User: What surface does this nanobody cover, and what are the sequences?

Advisor: It lies against a helical face of a phage head-tail connector protein from Coriobacteriales, where polar and hydrophobic side chains mingle. Every structure and binding outcome here is computed, with nothing measured.

User: Here are the chains, numbered sequentially rather than by an antibody scheme.

Target: MALLDEVRSAVRVSDGYYDPELKTLIDAALFDMQNKGVLKEFIGDDENSYPAIVKQAIVLFAKANFGLDNDEADRFMRTYNVIVCSLLNGTGGIAGVGK

Starting nanobody: QVQLVESGGGLVQAGGSLRLSCAASGRTSGIFAMGWFRQAPGKEREIVGAIAWPSGSTYYADSVRGRVTISRDYAQNTVYLQMNSLKPEDTAVYYCAAILRFNGLSPLDEEAYDYWGQGTQVTVSS

The two are predicted to dock like this:
């Protein structure tokens, strides 16, 4: 399943009307992770190579930032930040992070 | 503190091709996106297209879809606009722009862009 499809489903829209906004949020998450120091091997140009936890982080970022009224945005961003922190420690602290 | 310098503009015959380039210099340690805009005489400036830096995903205005290609040289902080099948209505000043901090806006949105070049003239003669 393409990452855009996963994000679209997660924000509960059913067609491509919002795809430009969702693509922007995917890139915003990648940009944020890159600026924080997440290694390119986790967030490179090929989305098929992203670990599942990276895709989860991108989904959480999109859920936090899509739409105008988002009472859960802080919770989603806190979970996102926990995942980013884990990725920054990505040799010792995340052994066994799987599919 | 970022400067954008366009090049490659000029006079070209209808049906011809032209390649614009724009290099970012200065404090460029994080580019979210770079884009191309154009302003024809008497018209408002409009988006042509953009490219996101992290993924390389491109965004195009509907009016130019299929005739232009945007690409980037990630390492040189340079964006390119390849224009083909040029028409007189493509005559405009073409501006390079960059987003260095994500602000919630799409790369298709002019308000998203932090930095602007001085522009380069493209003139398509019939």
């Amino acid at each position: 399943m393409a990452l855009l499809d996963e994000v679209r489903s997660a924000v509960r829209v059913s067609d491509g009307y919002y795809d430009p906004e969702l693509k922007t949020l995917i890139d915003a998450a990648l940009f944020d992770m890159q600026n924080k120091g997440v290694l390119k091997e986790f967030i490179g140009d090929d989305e098929n190579s992203y670990p599942a936890i990276v895709k989860q982080a991108i989904v959480l970022f999109a859920k936090a930032n899509f739409g105008l009224d988002n009472d859960e945005a802080d919770r989603f961003m806190r979970t996102y930040n926990v995942i980013v922190c884990s990725l920054l420690n990505g040799t010792g602290g995340i052994a066994g992070v799987g599919k | 503190q970022v400067q954008l310098v366009e090049s490659g503009g000029g006079l070209v015959q209808a049906g011809g091709s032209l390649r614009l380039s724009c290099a970012a210099s200065g404090r460029t340690s994080g580019i979210f996106a770079m884009g191309w805009f154009r302003q024809a005489p008497g018209k408002e400036r409009e988006i042509v297209g953009a490219i996101a830096w992290p993924s390389g995903s491109t965004y195009y205005a509907d009016s130019v879809r299929g005739r232009v290609t945007i690409s980037r040289d990630y390492a040189q902080n340079t964006v390119y606009l390849q224009m083909n099948s040029l028409k007189p209505e493509d005559t405009a000043v073409y501006y390079c722009a960059a987003i260095l901090r994500f602000n919630g806006l799409s790369p298709l949105d002019e308000e998203a862009y932090d930095y602007w070049g001085q522009g380069t003239q493209v003139t398509v003669s019939s």

What does Phe32His/Tyr59Leu/Leu105Ser, one swap in each binder CDR, do?

Advisor: The variant ranks far worse. Originally, binder Phe32 rests on target Asp27, Ala28 and Phe31, Tyr59 meets target Lys23, and Leu105 grazes target Thr24. The variant has no reliable placement, and no swap can be singled out.

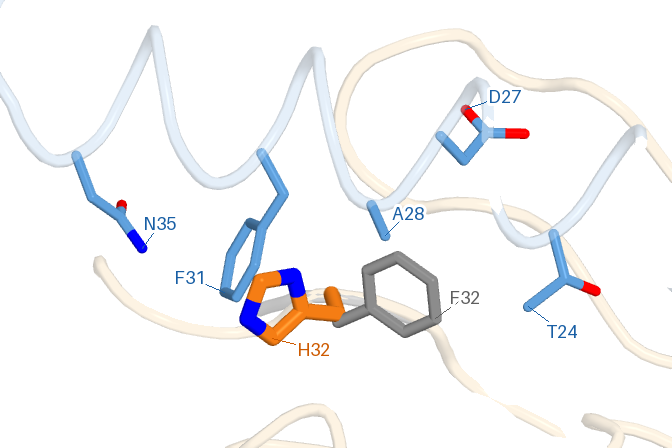
Phe32His overlaid on the earlier pose near target Ala28 and Phe31, with the old side chain gray, the new orange and target residues blue. Dashes in these pictures mark polar contacts in a single prediction; the discussion ignores those that don't recur across predictions.

User: What about Ala52Gly/Tyr59Asn in CDR2, with Ser106Thr in CDR3?

Advisor: This is a far better predicted binder and becomes the incumbent. Binder Asn59 hydrogen-bonds to target Lys23 and, like Thr106, touches target Pro20. Gly52 has less contact with target Asp27, perhaps making room, since binder Pro54 now touches that aspartate and Ser57 hydrogen-bonds to it. The swaps share the credit.

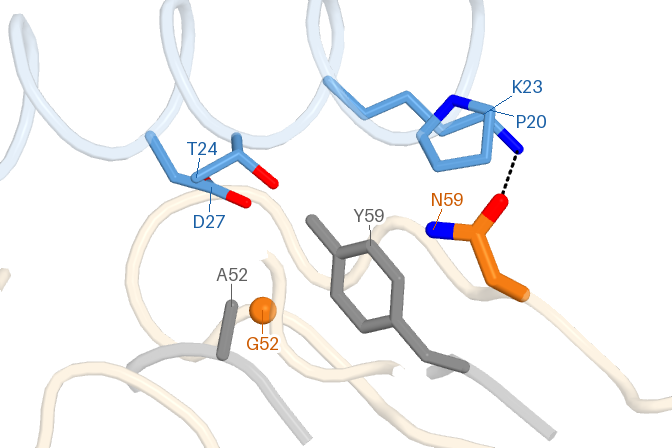
Tyr59Asn and Ala52Gly beside target Pro20, Lys23 and Asp27.

User: And Gly52Val/Ser55Asp, both in CDR2?

Advisor: Predicted affinity falls sharply, and the pose becomes uncertain. Binder Ser55 hydrogen-bonds to target Asp27 in the incumbent. Aspartate there could repel that partner, while valine could crowd the space glycine leaves.

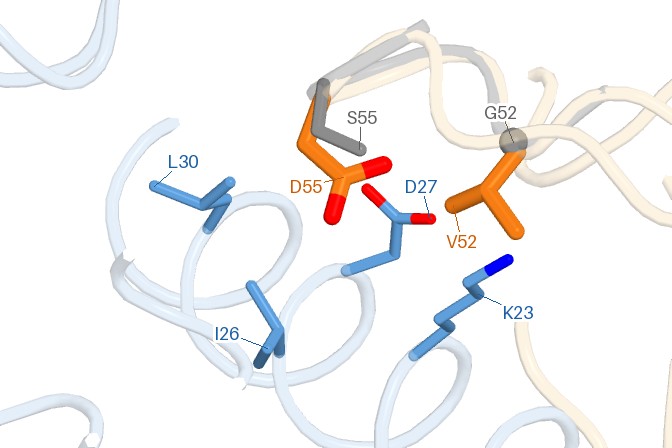
Ser55Asp and Gly52Val overlaid on the earlier pose near target Asp27.

User: How does Gly30Asn/Asn59Tyr fare?

Advisor: The modelled interface improves, making this the incumbent. In CDR1, binder Gly30 only brushes target Phe31, whereas Asn30 leans on it and hydrogen-bonds to target Asn35. The restored Tyr59 covers target Pro20 and Lys23, trading the Lys23 hydrogen bond for bonding to Thr24. Together these apparently outweigh binder Ser57 losing its bond to target Asp27.

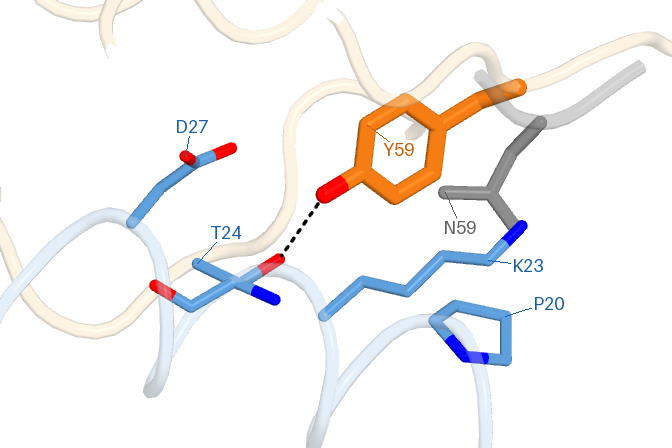
Asn59Tyr beside target Pro20, Lys23 and Thr24.

User: What happens with Ser55Glu/Ser57Gly?

Advisor: It ranks much worse, with no dependable pose. Glutamate replaces the binder hydroxyl bonded to target Asp27, again potentially setting acid against acid. Binder Ser57 only skims target Lys23 and Asp27, though glycine might loosen CDR2.

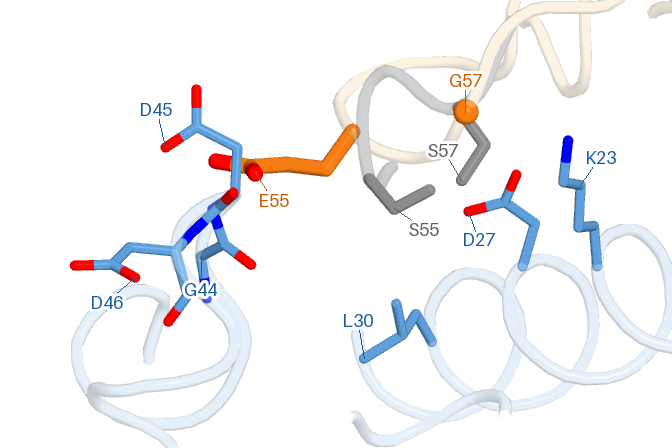
Ser55Glu and Ser57Gly overlaid on the earlier pose near target Lys23 and Asp27.

User: And Pro54Glu/Tyr59Trp/Phe102Glu?

Advisor: The combination is predicted to be very harmful, and the nanobody docks differently. Binder Pro54 loses its seat on target Asp27, Leu30 and Phe31. In CDR3, Phe102's contact with target Thr24 and Ala28 gives way to a glutamate grazing Lys36. Binder Trp59 shifts onto target Thr24, Asp27, Ala28 and Phe31. Charging these hydrophobic contact points plausibly drives the move.

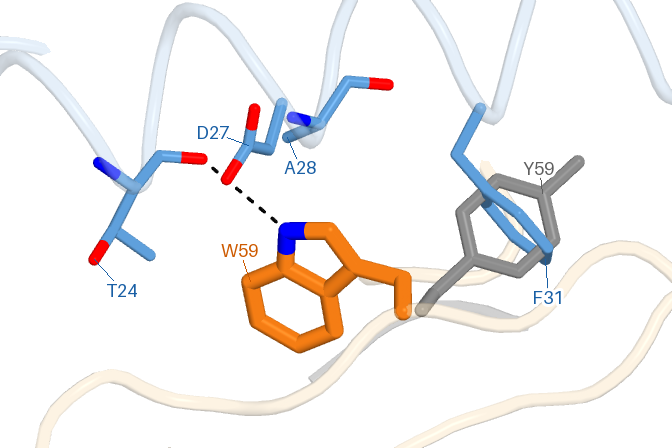
Tyr59Trp near target Thr24, Asp27 and Phe31, with the old binder overlaid on the new pose.

User: What does Phe32Lys/Tyr59Arg give?

Advisor: A far poorer predicted binder, without a trustworthy placement. Flexible cations replace the binder rings covering target Ala28 and Phe31 on one side and Pro20 and Lys23 on the other. Lysine may be costly to bury, and arginine may repel target Lys23.

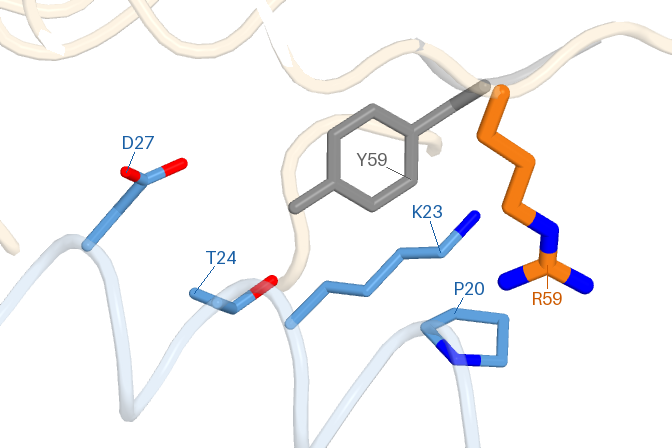
Tyr59Arg overlaid on the earlier pose near target Pro20 and Lys23.

User: How about Phe32Tyr/Thr106Val?

Advisor: The modelled interface deteriorates markedly. Binder Tyr32 keeps phenylalanine's contacts with target Asp27, Ala28 and Phe31 and hydrogen-bonds to the Thr24 backbone. Binder position 106 moves from target Pro20 to Glu21, and binder Asn30 loses its bond to target Asn35. These modest shifts don't readily explain so large a drop.

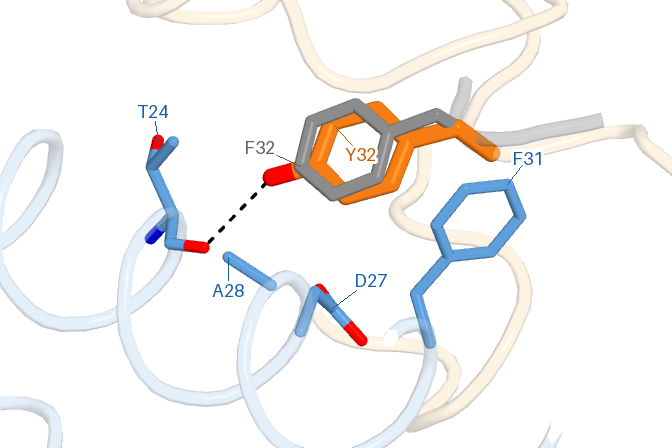
Phe32Tyr beside target Thr24, Ala28 and Phe31.

User: And Phe32Thr/Tyr59Trp?

Advisor: Predicted affinity falls steeply, and no clear pose emerges. Threonine is probably too small to replace binder Phe32 across target Thr24, Asp27, Ala28 and Phe31. Tryptophan's own effect beside target Pro20 and Lys23 can't be separated out.

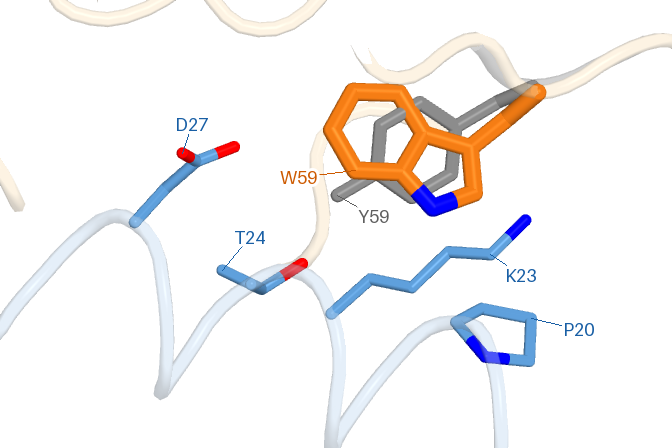
Tyr59Trp overlaid on the earlier pose near target Pro20 and Thr24.

User: What about Phe32Tyr/Ser55Asn?

Advisor: This variant ranks far worse, and its placement is unresolved. Tyrosine adds a hydroxyl to the binder ring against target Ala28 and Phe31, while asparagine may not reproduce serine's hydrogen-bond geometry at target Asp27. Either could be responsible.

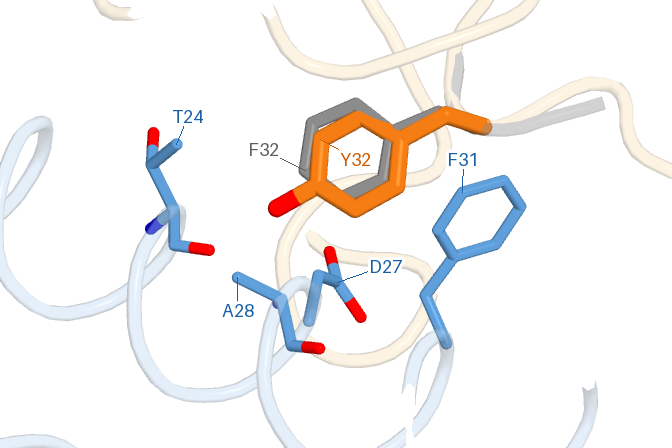
Phe32Tyr overlaid on the earlier pose near target Asp27, Ala28 and Phe31.

User: What comes of Tyr59Trp/Phe102Trp?

Advisor: The pair is predicted to be helpful and takes over as incumbent. Binder Trp59 gives up tyrosine's hydrogen bonds to target Thr24 but bonds to the Pro20 backbone, lying across Pro20, Lys23 and Thr24. Binder Trp102 keeps phenylalanine's contacts with target Thr24 and Ala28 and also reaches Leu25 and Phe61. The larger rings likely bury more hydrophobic surface. Trp59's earlier setbacks may therefore reflect its companion swaps.

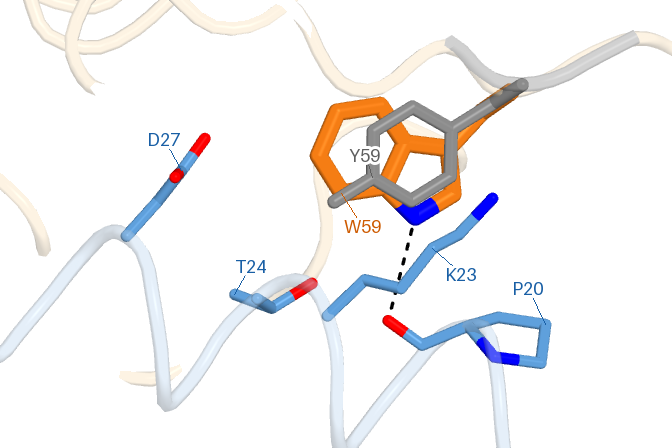
Tyr59Trp beside target Pro20, Lys23 and Thr24.

User: And Phe32Arg/Thr106Phe?

Advisor: It is a much poorer predicted binder, with no convincing pose. Arginine brings charge to binder Phe32's site on target Ala28 and Phe31. Phenylalanine may also be too bulky where binder Thr106 now meets target Glu21 and Thr24.

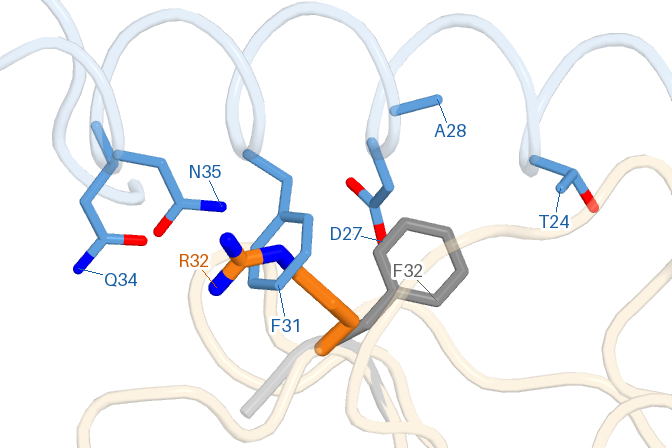
Phe32Arg overlaid on the earlier pose near target Ala28 and Phe31.

User: How does Ile31Ala/Ser55Glu/Ser57Lys do?

Advisor: It ranks far worse and can't be placed reliably. Binder Ile31, in CDR1, only brushes target Phe31, and binder Ser57 has similarly faint contacts. Losing binder Ser55's bond to target Asp27 is a likelier cause, although Lys57 could also repel target Lys23.

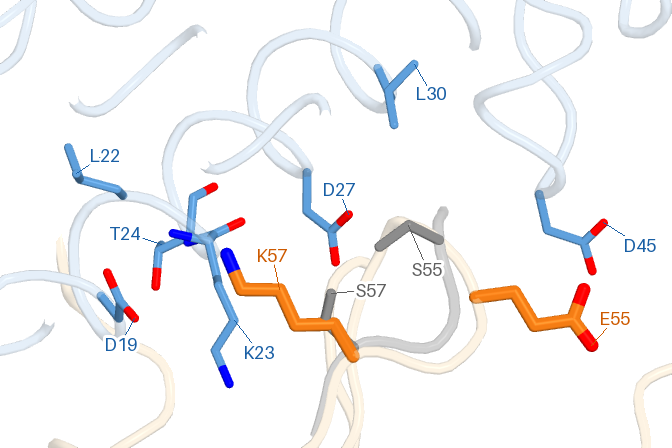
Ser55Glu and Ser57Lys overlaid on the earlier pose near target Lys23 and Asp27.

User: What about Pro54Val in CDR2 with Arg101Leu in CDR3?

Advisor: The modelled interface deteriorates badly. Binder Val54 retains target Leu30 but loses proline's contacts with Asp27 and Phe31, while neither residue at binder position 101 steadily touches the target. Binder Asn30 and Thr106 also lose packing against target Gln34 and Glu21, respectively. Proline's rigid ring may shape the loop.

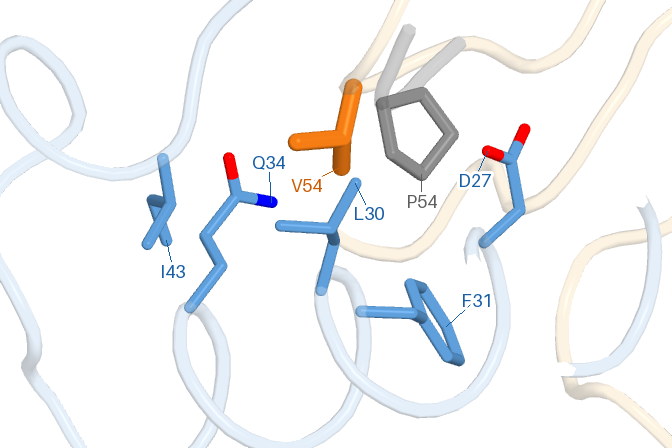
Pro54Val beside target Asp27, Leu30 and Phe31.

User: And Phe32His/Pro54Lys?

Advisor: Predicted affinity falls a long way, leaving the pose in doubt. Binder Phe32 and Pro54 both press on target Phe31, and polar replacements probably suit that ring poorly.

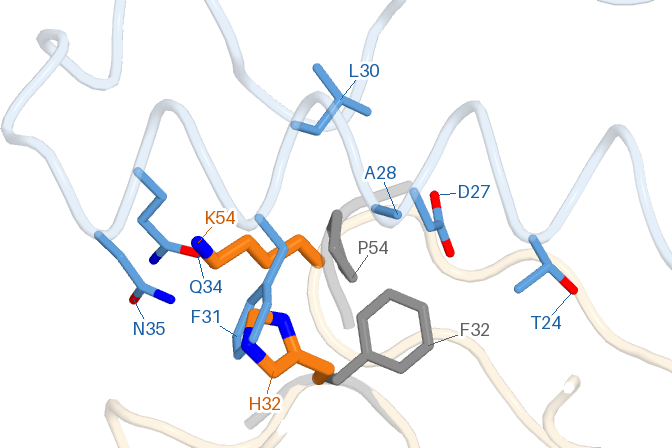
Pro54Lys and Phe32His overlaid on the earlier pose near target Leu30 and Phe31.

User: What does Ile31Asp, with Leu100Arg in CDR3, do?

Advisor: These swaps are predicted to be very harmful. Both binder positions merely graze target Phe31, before and after. Binder Arg101 gains contact with that ring and Trp102 with target Asn65, but binder Asn30 loses its contacts with target Phe31 and Gln34, including a hydrogen bond. The new charges may disturb the loops indirectly.

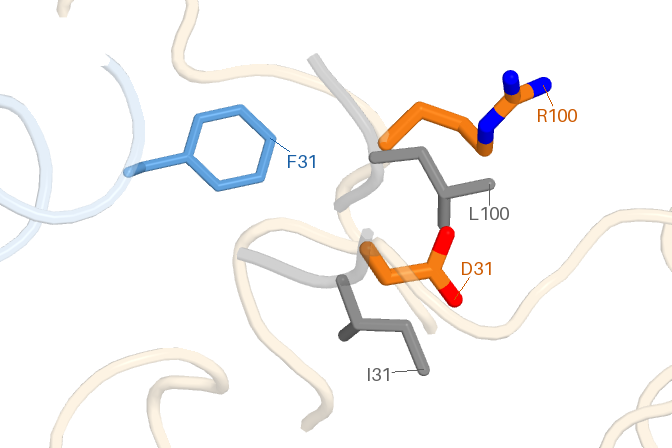
Ile31Asp and Leu100Arg beside target Phe31.

User: And Ile31Val/Ser57Lys/Trp59Leu?

Advisor: The variant ranks much worse. None of the new side chains holds a lasting contact, so binder Trp59's coverage of target Pro20, Lys23 and Thr24 disappears. Binder Thr106 also leaves target Glu21 and Thr24. Losing the large ring is a plausible cause, though it isn't isolated.

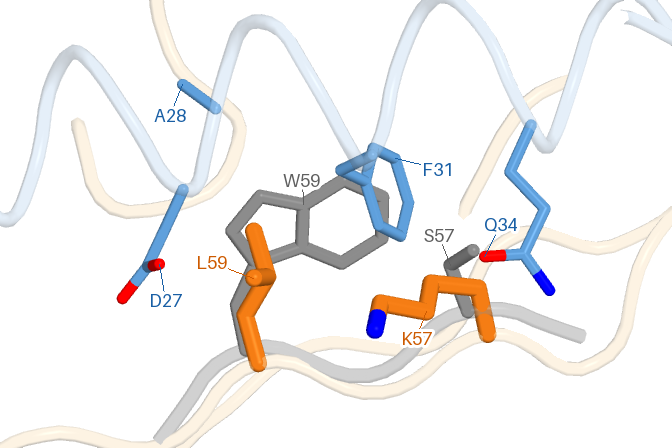
Trp59Leu and Ser57Lys near target Asp27 and Phe31, with the old binder overlaid on the new pose.

User: Which design comes out best overall?

Advisor: The incumbent, carrying Gly30Asn/Ala52Gly/Tyr59Trp/Phe102Trp/Ser106Thr. It is a far better predicted binder than the start, with a confidently modelled interface.

Final nanobody: QVQLVESGGGLVQAGGSLRLSCAASGRTSNIFAMGWFRQAPGKEREIVGAIGWPSGSTWYADSVRGRVTISRDYAQNTVYLQMNSLKPEDTAVYYCAAILRWNGLTPLDEEAYDYWGQGTQVTVSS

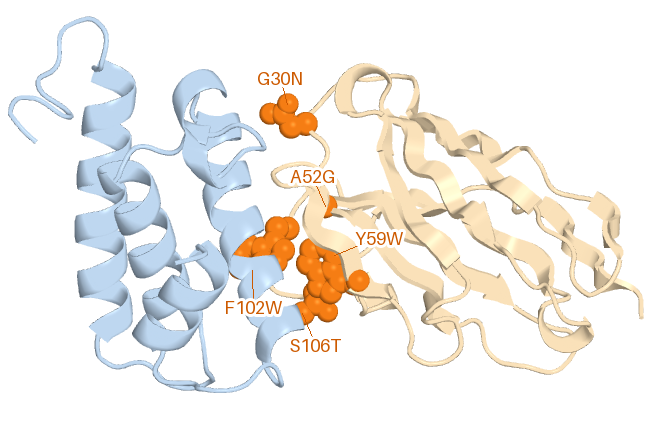
The final complex, target pale blue and binder pale orange, with side chains that differ from the start as orange spheres.

User: So what does this target want from a binder?

Advisor: The predictions favor hydrophobic rings along the helical face: binder Phe32 and Pro54 around target Phe31, Trp59 over target Pro20, Lys23 and Thr24, and Trp102 reaching target Leu25 and Phe61. Position 59 has some latitude, since asparagine and tyrosine also appear in improving variants.

Around these they favor small, neutral residues: binder Ser55 bonding to target Asp27, Gly52 nearby, Asn30 bonding to target Gln34 and Asn35, and Thr106 against target Glu21 and Thr24. The binder framework contributes too, with Tyr74 bonding to target Gln34 and Arg72 forming a salt bridge with target Asp45.

Every variant that replaces binder Phe32, Pro54 or Ser55 ranks far worse. Because swaps always come in groups, individual roles remain inferences, but the predictions argue against acids facing target Asp27, charges on or beside the hydrophobic contacts, and giving up those rings.